# Nanobody substitutions at the surface of heat shock protein 15

An aspartate on a loop of heat shock protein 15, ringed by tyrosines and a lysine from the nanobody binder, marked a site that extended over neighbouring strands to a helix. All structures and outcomes here are computed predictions, not experimental measurements.

Target sequence: MASPESSSPAPIRADVWLWAARFFKTRSLAKQAIDGGKIDLNDGSCKPAKAVHVGDVFRISRGEERLEVEVLALSDKRGPASAAQALYRESEASIAARDAAKAQRKLVGAMAPPGRPDKQARRELRRLKDFM

Starting nanobody: QLQLVESGGGLVQPGGSLRLSCEASGFISGISATYWYRQAPGKQRELVAFITSLGYTRYADSVKGRFTISRDNAKNTVYLQMNSLRPEDTAIYYCAKYEIVGTSWEKYWGKGTPVTVSS

In silico complex, binder last:
């Protein structure tokens, strides 16, 4: 008789897990980040197909964001944000750095001119005001 | 100041045991992962084990079953218990941690603690 399961939990690929955890919108973007050297796994380089295990540590670079996360659970399915957040825990150092950057952006944003809605609409209103 | 200080290395016979300590100071109060590396003469530095903030542990295949990593959060210290030591475990052992500085990951190393396994 063949084994009772045709697969124990199949290895979850790094690109799949990163997508399932919602660090990237698509698996293709996750693969690009890995190939571009933006992803470290357990303090080493990884390939998109590298198997992920509970307790692994990812360091993720996304634009200006730097995240360090611990894998809490495995999934090959991309669920809602709450399910994705249950797959990992972000380290306190990573959270503190992001909170500091967020506070800095808020300060800069408060000093900037009001946000611009539809440029065409604002341009048309400006021209009408100037004509009048 | 961010500092990592290793201790507990020494000379031991094959089959013996040592416990290494890595005391961290100056890091952000939350606990990030701590890594143990080793570097034998003429070889590249290699990852031996790590422990995460939640207590998950990982080991290099060459040390599984012989080494155990653990931590004491109250002392900001991570331990590496090394049992059944072999001559090929001879190396300088380093601990490492990351800190985010600006927009980059910065890796901090201790000075290392030498371990010699020899008859």
């Amino acid at each position: 008789m063949a084994s009772p399961e045709s697969s124990s939990p199949a290895p979850i690929r790094a690109d799949v897990w990163l997508w399932a955890a919602r660090f990237f919108k698509t698996r293709s973007l996750a693969k690009q980040a890995i190939d571009g050297g933006k992803i470290d796994l357990n303090d080493g380089s990884c390939k998109p197909a590298k198997a992920v295990h509970v307790g692994d540590v990812f360091r993720i670079s996304r634009g200006e964001e730097r995240l360090e996360v611990e894998v809490l659970a495995l999934s090959d399915k991309r669920g809602p944000a709450s399910a994705a957040q249950a797959l990992y825990r972000e380290s306190e150092a990573s959270i503190a750095a992001r909170d500091a950057a967020k506070a800095q952006r808020k300060l800069v944003g408060a000093m900037a001119p009001p946000g611009r809605p539809d440029k065409q609409a604002r341009r048309e209103l400006r021209r009408l005001k100037d004509f009048m | 100041q961010l500092q990592l200080v290793e201790s507990g290395g020494g000379l031991v016979q094959p089959g013996g045991s040592l416990r290494l300590s890595c005391e961290a100071s100056g890091f952000i109060s939350g606990i990030s992962a701590t890594y143990w590396y080793r570097q034998a003469p003429g070889k590249q530095r290699e990852l031996v084990a790590f422990i995460t903030s939640l207590g998950y542990t990982r080991y290099a295949d060459s040390v599984k079953g012989r080494f155990t990593i653990s931590r004491d959060n109250a002392k900001n210290t991570v331990y590496l218990q090394m049992n059944s030591l072999r001559p090929e475990d001879t190396a300088i052992y380093y601990c490492a941690k990351y800190e985010i500085v600006g927009t980059s990951w910065e890796k901090y190393w201790g000075k290392g603690t030498p371990v010699t396994v020899s008859s």

Residues are numbered sequentially along each chain, not by an antibody scheme. Each design was compared with the parent sequence, meaning the best one up to that point.

## R58Y+I100Q

Binder R58 in CDR2 formed a salt bridge with target D56, while I100 in CDR3 rested against target R66 and A97. The R58Y+I100Q variant's predicted engagement with the target faded sharply. No reliable binding arrangement emerged. Losing either the charge pair or the nonpolar contact could have been responsible.

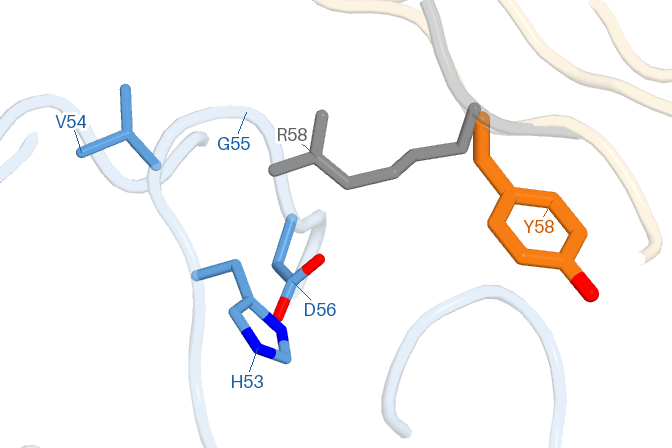
R58Y laid onto the parent's pose near target H53, V54, G55 and D56, with the old side chain gray, the new one orange and target residues blue. These views use one predicted model apiece and draw its polar contacts as dashes; only those that persist from model to model count as bonds in the text.

## Y98Q

Binder Y98 in CDR3 lay against the target's loop aspartate, D43, and strand residue R59, hydrogen bonding to both. For Y98Q, the computed verdict was a large loss. The nanobody could not be placed with confidence, suggesting that glutamine's flexible amide could not stand in for a hydroxyl on a rigid ring.

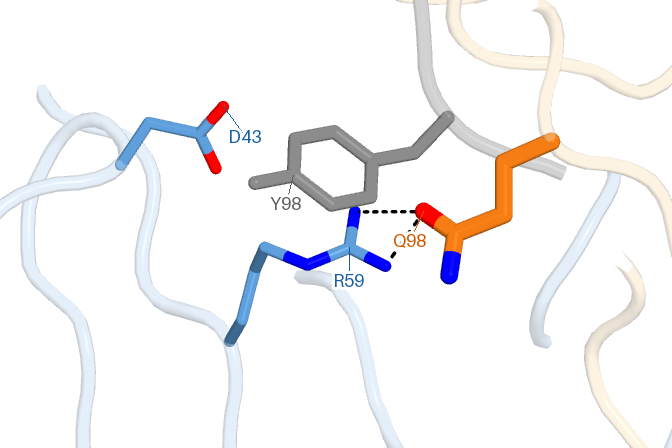
Y98Q beside target D43 and R59.

## W105F

Binder W105 in CDR3 contacted target strand residues R59, R66, L67 and E68. In the prediction, W105F looked like a far better binder than the parent sequence, and it was carried forward. Phenylalanine kept those partners except E68 and added I60, so the smaller ring may have seated better. Elsewhere, binder Y35 reached target N42 and binder L47 reached D43, while binder Y37 and Y98 lost their hydrogen bonds to D43.

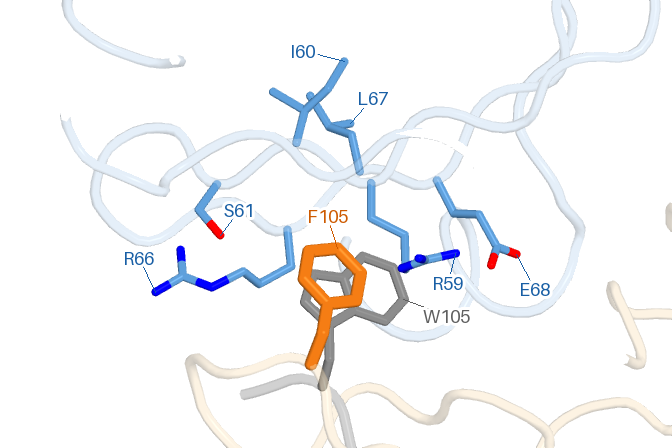
W105F among target R59, I60, S61, R66, L67 and E68.

## Y56D

Binder Y56 in CDR2 covered target V54, G55 and L72. Assessed against the target, Y56D showed a large loss in predicted affinity. It gave no dependable pose, plausibly because a short, charged side chain left a nonpolar patch uncovered, with nothing in this background to compensate.

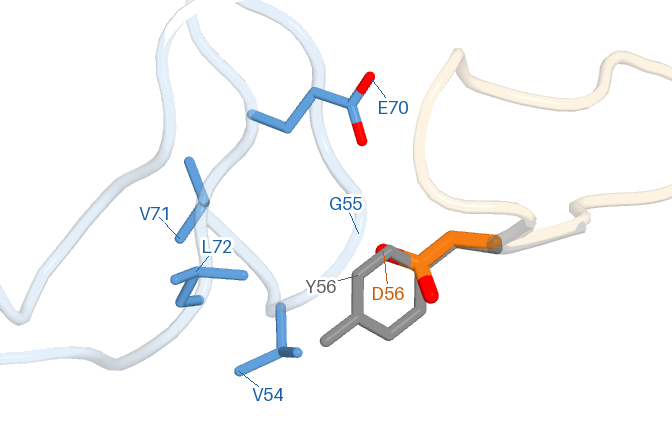
Y56D laid onto the parent's pose near target V54, G55, E70, V71 and L72.

## Y56N+S104D

This design replaced binder Y56, over the same patch, and S104 in CDR3, which only grazed target R66. In the Y56N+S104D variant, the modelled interaction was greatly weakened. Its placement was uncertain. Loss of the aromatic ring may again have mattered, although S104D could also have contributed.

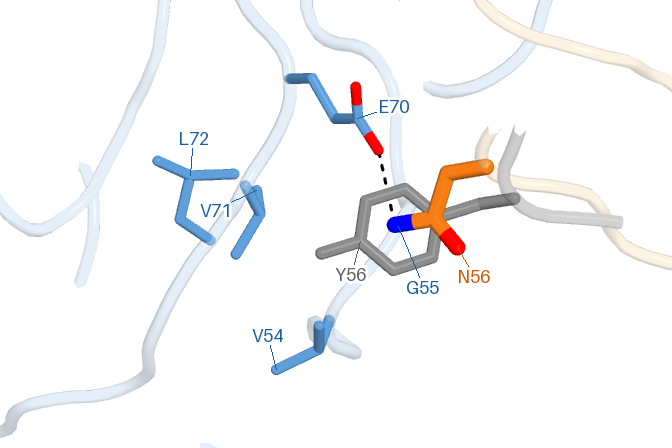
Y56N near target V54, G55, E70, V71 and L72.

## I31D+Y56D+G102Q

Binder I31 in CDR1 brushed target E92, binder Y56 covered its nonpolar patch, and G102 in CDR3 had no lasting partner. With I31D+Y56D+G102Q, predicted engagement intensified, and all three substitutions entered the parent sequence.

Binder D31 met the target helix at E92 and formed a backbone-to-backbone hydrogen bond with A93, while binder D56 lay against target E70. Both new aspartates thus sat near like charges, which is normally unfavorable. Binder Y37 and Y98 regained their hydrogen bonds to target D43, and binder S53 traded its backbone bond to target E70 for contact with S91. Since Y56D alone had fared badly, its companions probably compensated, perhaps through the new hold on the helix.

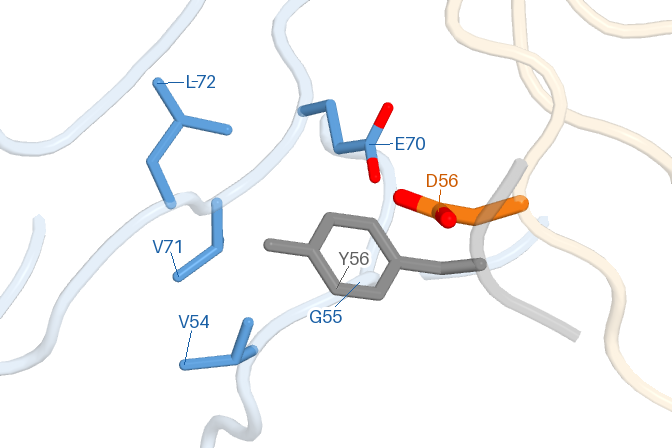
Y56D with target V54, G55, E70, V71 and L72.

## D31N

D31N removed the charge from the binder residue adjoining target E92 and A93. The computed verdict was a large loss. N31 held no steady contact, binder S53 left target S91, and binder Y98 lost its hydrogen bond to target R59. Position 31 evidently mattered, but the contacts did not explain why an acid was preferred beside a glutamate.

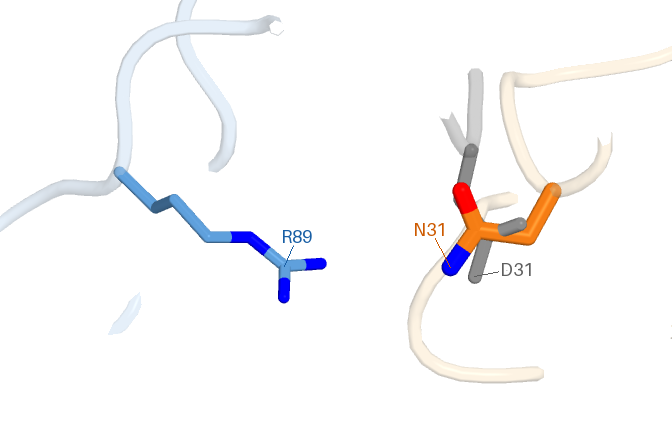
D31N with target R89, the parent binder laid onto the new pose.

## F27Y+Y35S+Y98N

In CDR1, binder F27 had no stable partner, whereas Y35, like Y98 in CDR3, touched target D43 and hydrogen bonded to R59. As modelled, F27Y+Y35S+Y98N looked like a far worse binder than the parent sequence. No trustworthy complex resulted. The short polar replacements probably lacked the tyrosines' reach, though no single substitution could be blamed.

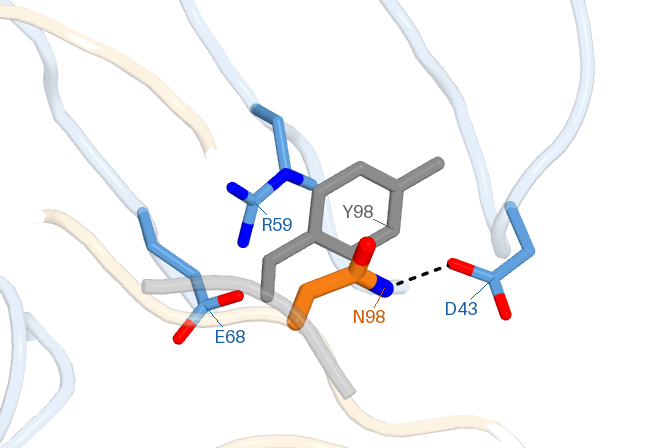
Y98N near target D43, R59 and E68.

## Y35F+Y98L

This design made both binder tyrosines facing target D43 and R59 nonpolar. Against the target, Y35F+Y98L showed a steep drop in expected affinity. Its pose was unresolved. Neither new side chain can hydrogen bond, which suggested that nonpolar bulk alone did not suit this charged surface.

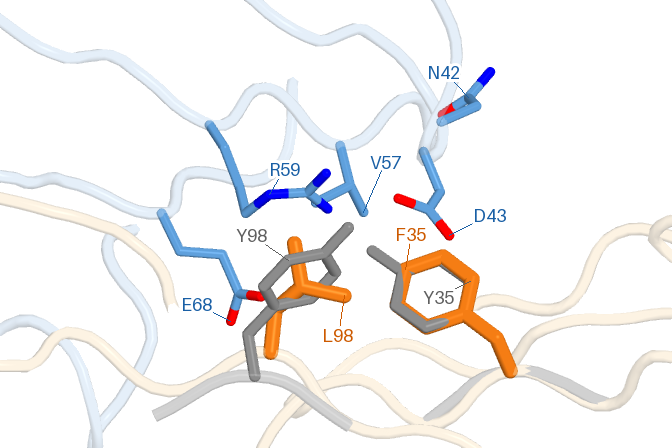
Y35F+Y98L laid onto the parent's pose near target N42, D43, V57, R59 and E68.

## G30L

Binder G30 in CDR1 lightly touched target E92 and A93. In the G30L variant, the predicted interaction was much weakened. No convincing placement was found. Leucine may have crowded the helix or prevented a backbone shape open to glycine.

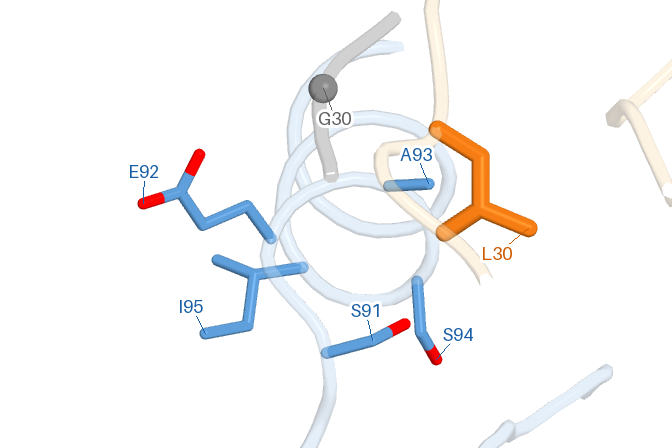
G30L laid onto the parent's pose near target S91, E92, A93, S94 and I95.

## L54Y+V101T

Binder L54 in CDR2 leaned on target E70 and R89, while V101 in CDR3 made no consistent contact. The L54Y+V101T variant's modelled engagement intensified, and it became the parent sequence.

Y54 stretched along target R89, E90 and S91 and hydrogen bonded to the E90 backbone, whereas T101 only skimmed target R66 and A97. Binder F50 also gained target V57, and binder I100 gained E68 and A93. The polar ring at position 54 offered the readier explanation, but neither substitution was tested alone.

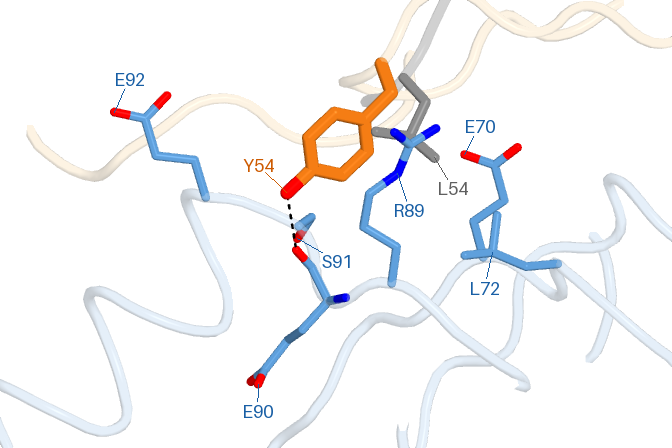
L54Y near target E70, L72, R89, E90, S91 and E92.

## Y98F

Y98F removed only the hydroxyl from the binder tyrosine bonded to target D43 and R59. The predicted verdict was a large loss. The complex had no well-defined arrangement. Together with Y98Q, this implied that the position needed both ring and hydroxyl.

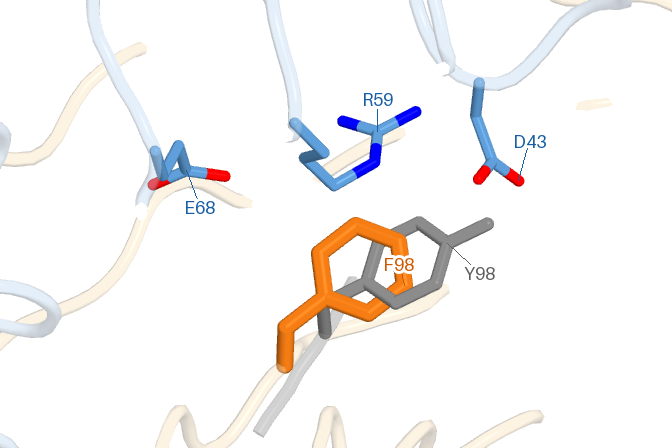
Y98F beside target D43, R59 and E68.

## F50Y+S104G+F105L

Binder F50 in CDR2 contacted target N42 and V57. In CDR3, S104 grazed target R66, and F105 sat against target R59, I60, R66 and L67. F50Y+S104G+F105L looked like a far worse predicted binder than the parent sequence. It adopted a different pose, with Y50 on target I95, L105 on target A93 and G104 unengaged. Altering both phenylalanines may have loosened the hold on the strands, but individual effects were not separable.

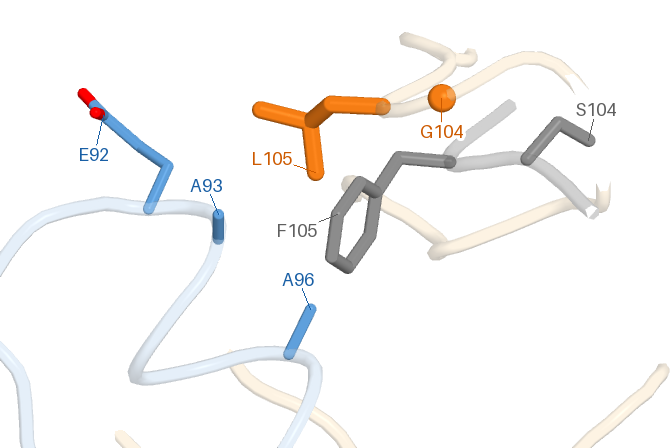
S104G+F105L near target E92, A93 and A96, the parent binder laid onto the new pose.

## Y54H

Binder Y54 lay along target R89, E90 and S91. Assessed against the target, Y54H showed essentially no change in predicted affinity, and tyrosine was retained. Histidine kept the R89 contact and the E90 backbone bond, and added hydrogen bonds to target E70 and R89. These may have offset its smaller surface.

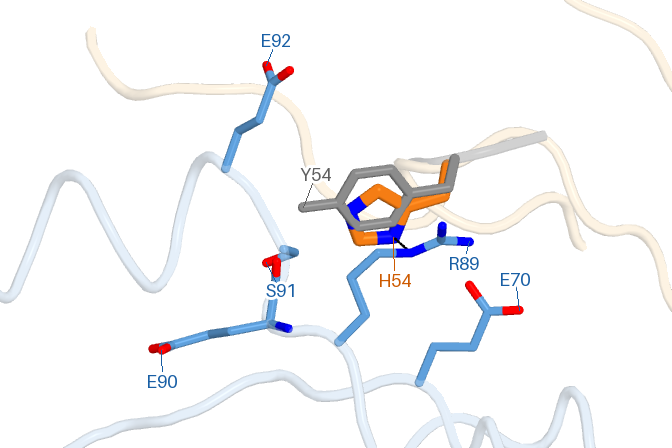
Y54H near target E70, R89, E90, S91 and E92.

## S32T+Y35T+F50S

Binder S32 in CDR1 made glancing contact with target E68, S91 and A93. Binder Y35 engaged target D43 and R59, and binder F50 met N42 and V57. In the S32T+Y35T+F50S variant, the computed interaction was severely weakened. No credible pose remained, possibly because removing two aromatic rings left gaps, although the substitutions were not isolated.

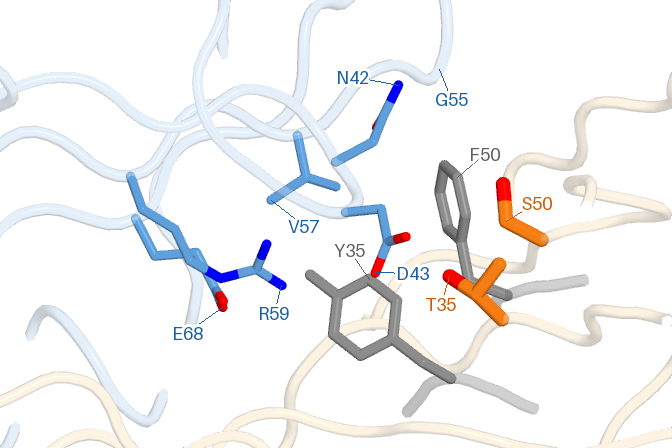
Y35T+F50S near target N42, D43, G55, V57, R59 and E68.

## I31D+L54Y+Y56D+V101T+G102Q+W105F

The best design overall carried these six substitutions. It was predicted to bind far better than the starting nanobody, with a confidently modelled interface.

Final sequence: QLQLVESGGGLVQPGGSLRLSCEASGFISGDSATYWYRQAPGKQRELVAFITSYGDTRYADSVKGRFTISRDNAKNTVYLQMNSLRPEDTAIYYCAKYEITQTSFEKYWGKGTPVTVSS

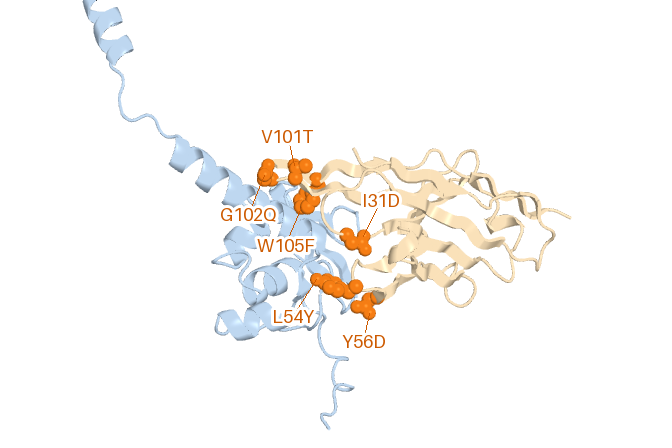
The whole final complex, with the target pale blue, the binder pale orange and side chains that differ from the start as orange spheres.

The predictions favored a binder that met target D43 and R59 with hydrogen-bonding aromatic side chains. The evidence was clearest for binder Y98, since Y35 was changed only in combination. Binder Y37, in the framework, and K107 added hydrogen bonding and a salt bridge to D43. On the target strands, phenylalanine was preferred to tryptophan at binder position 105, while binder F50 and I100 supplied nonpolar contact and binder R58 paired with target D56. Toward the helix, the predictions favored aspartate at binder position 31 and a polar ring, tyrosine or histidine, at 54.

They disfavored removing the ring or hydroxyl of binder Y98, placing leucine at 30 and exchanging D31 for asparagine. Aspartate at binder position 56 was tolerated only in designs that also carried D31 and Q102, and was not favored as a substitution on its own.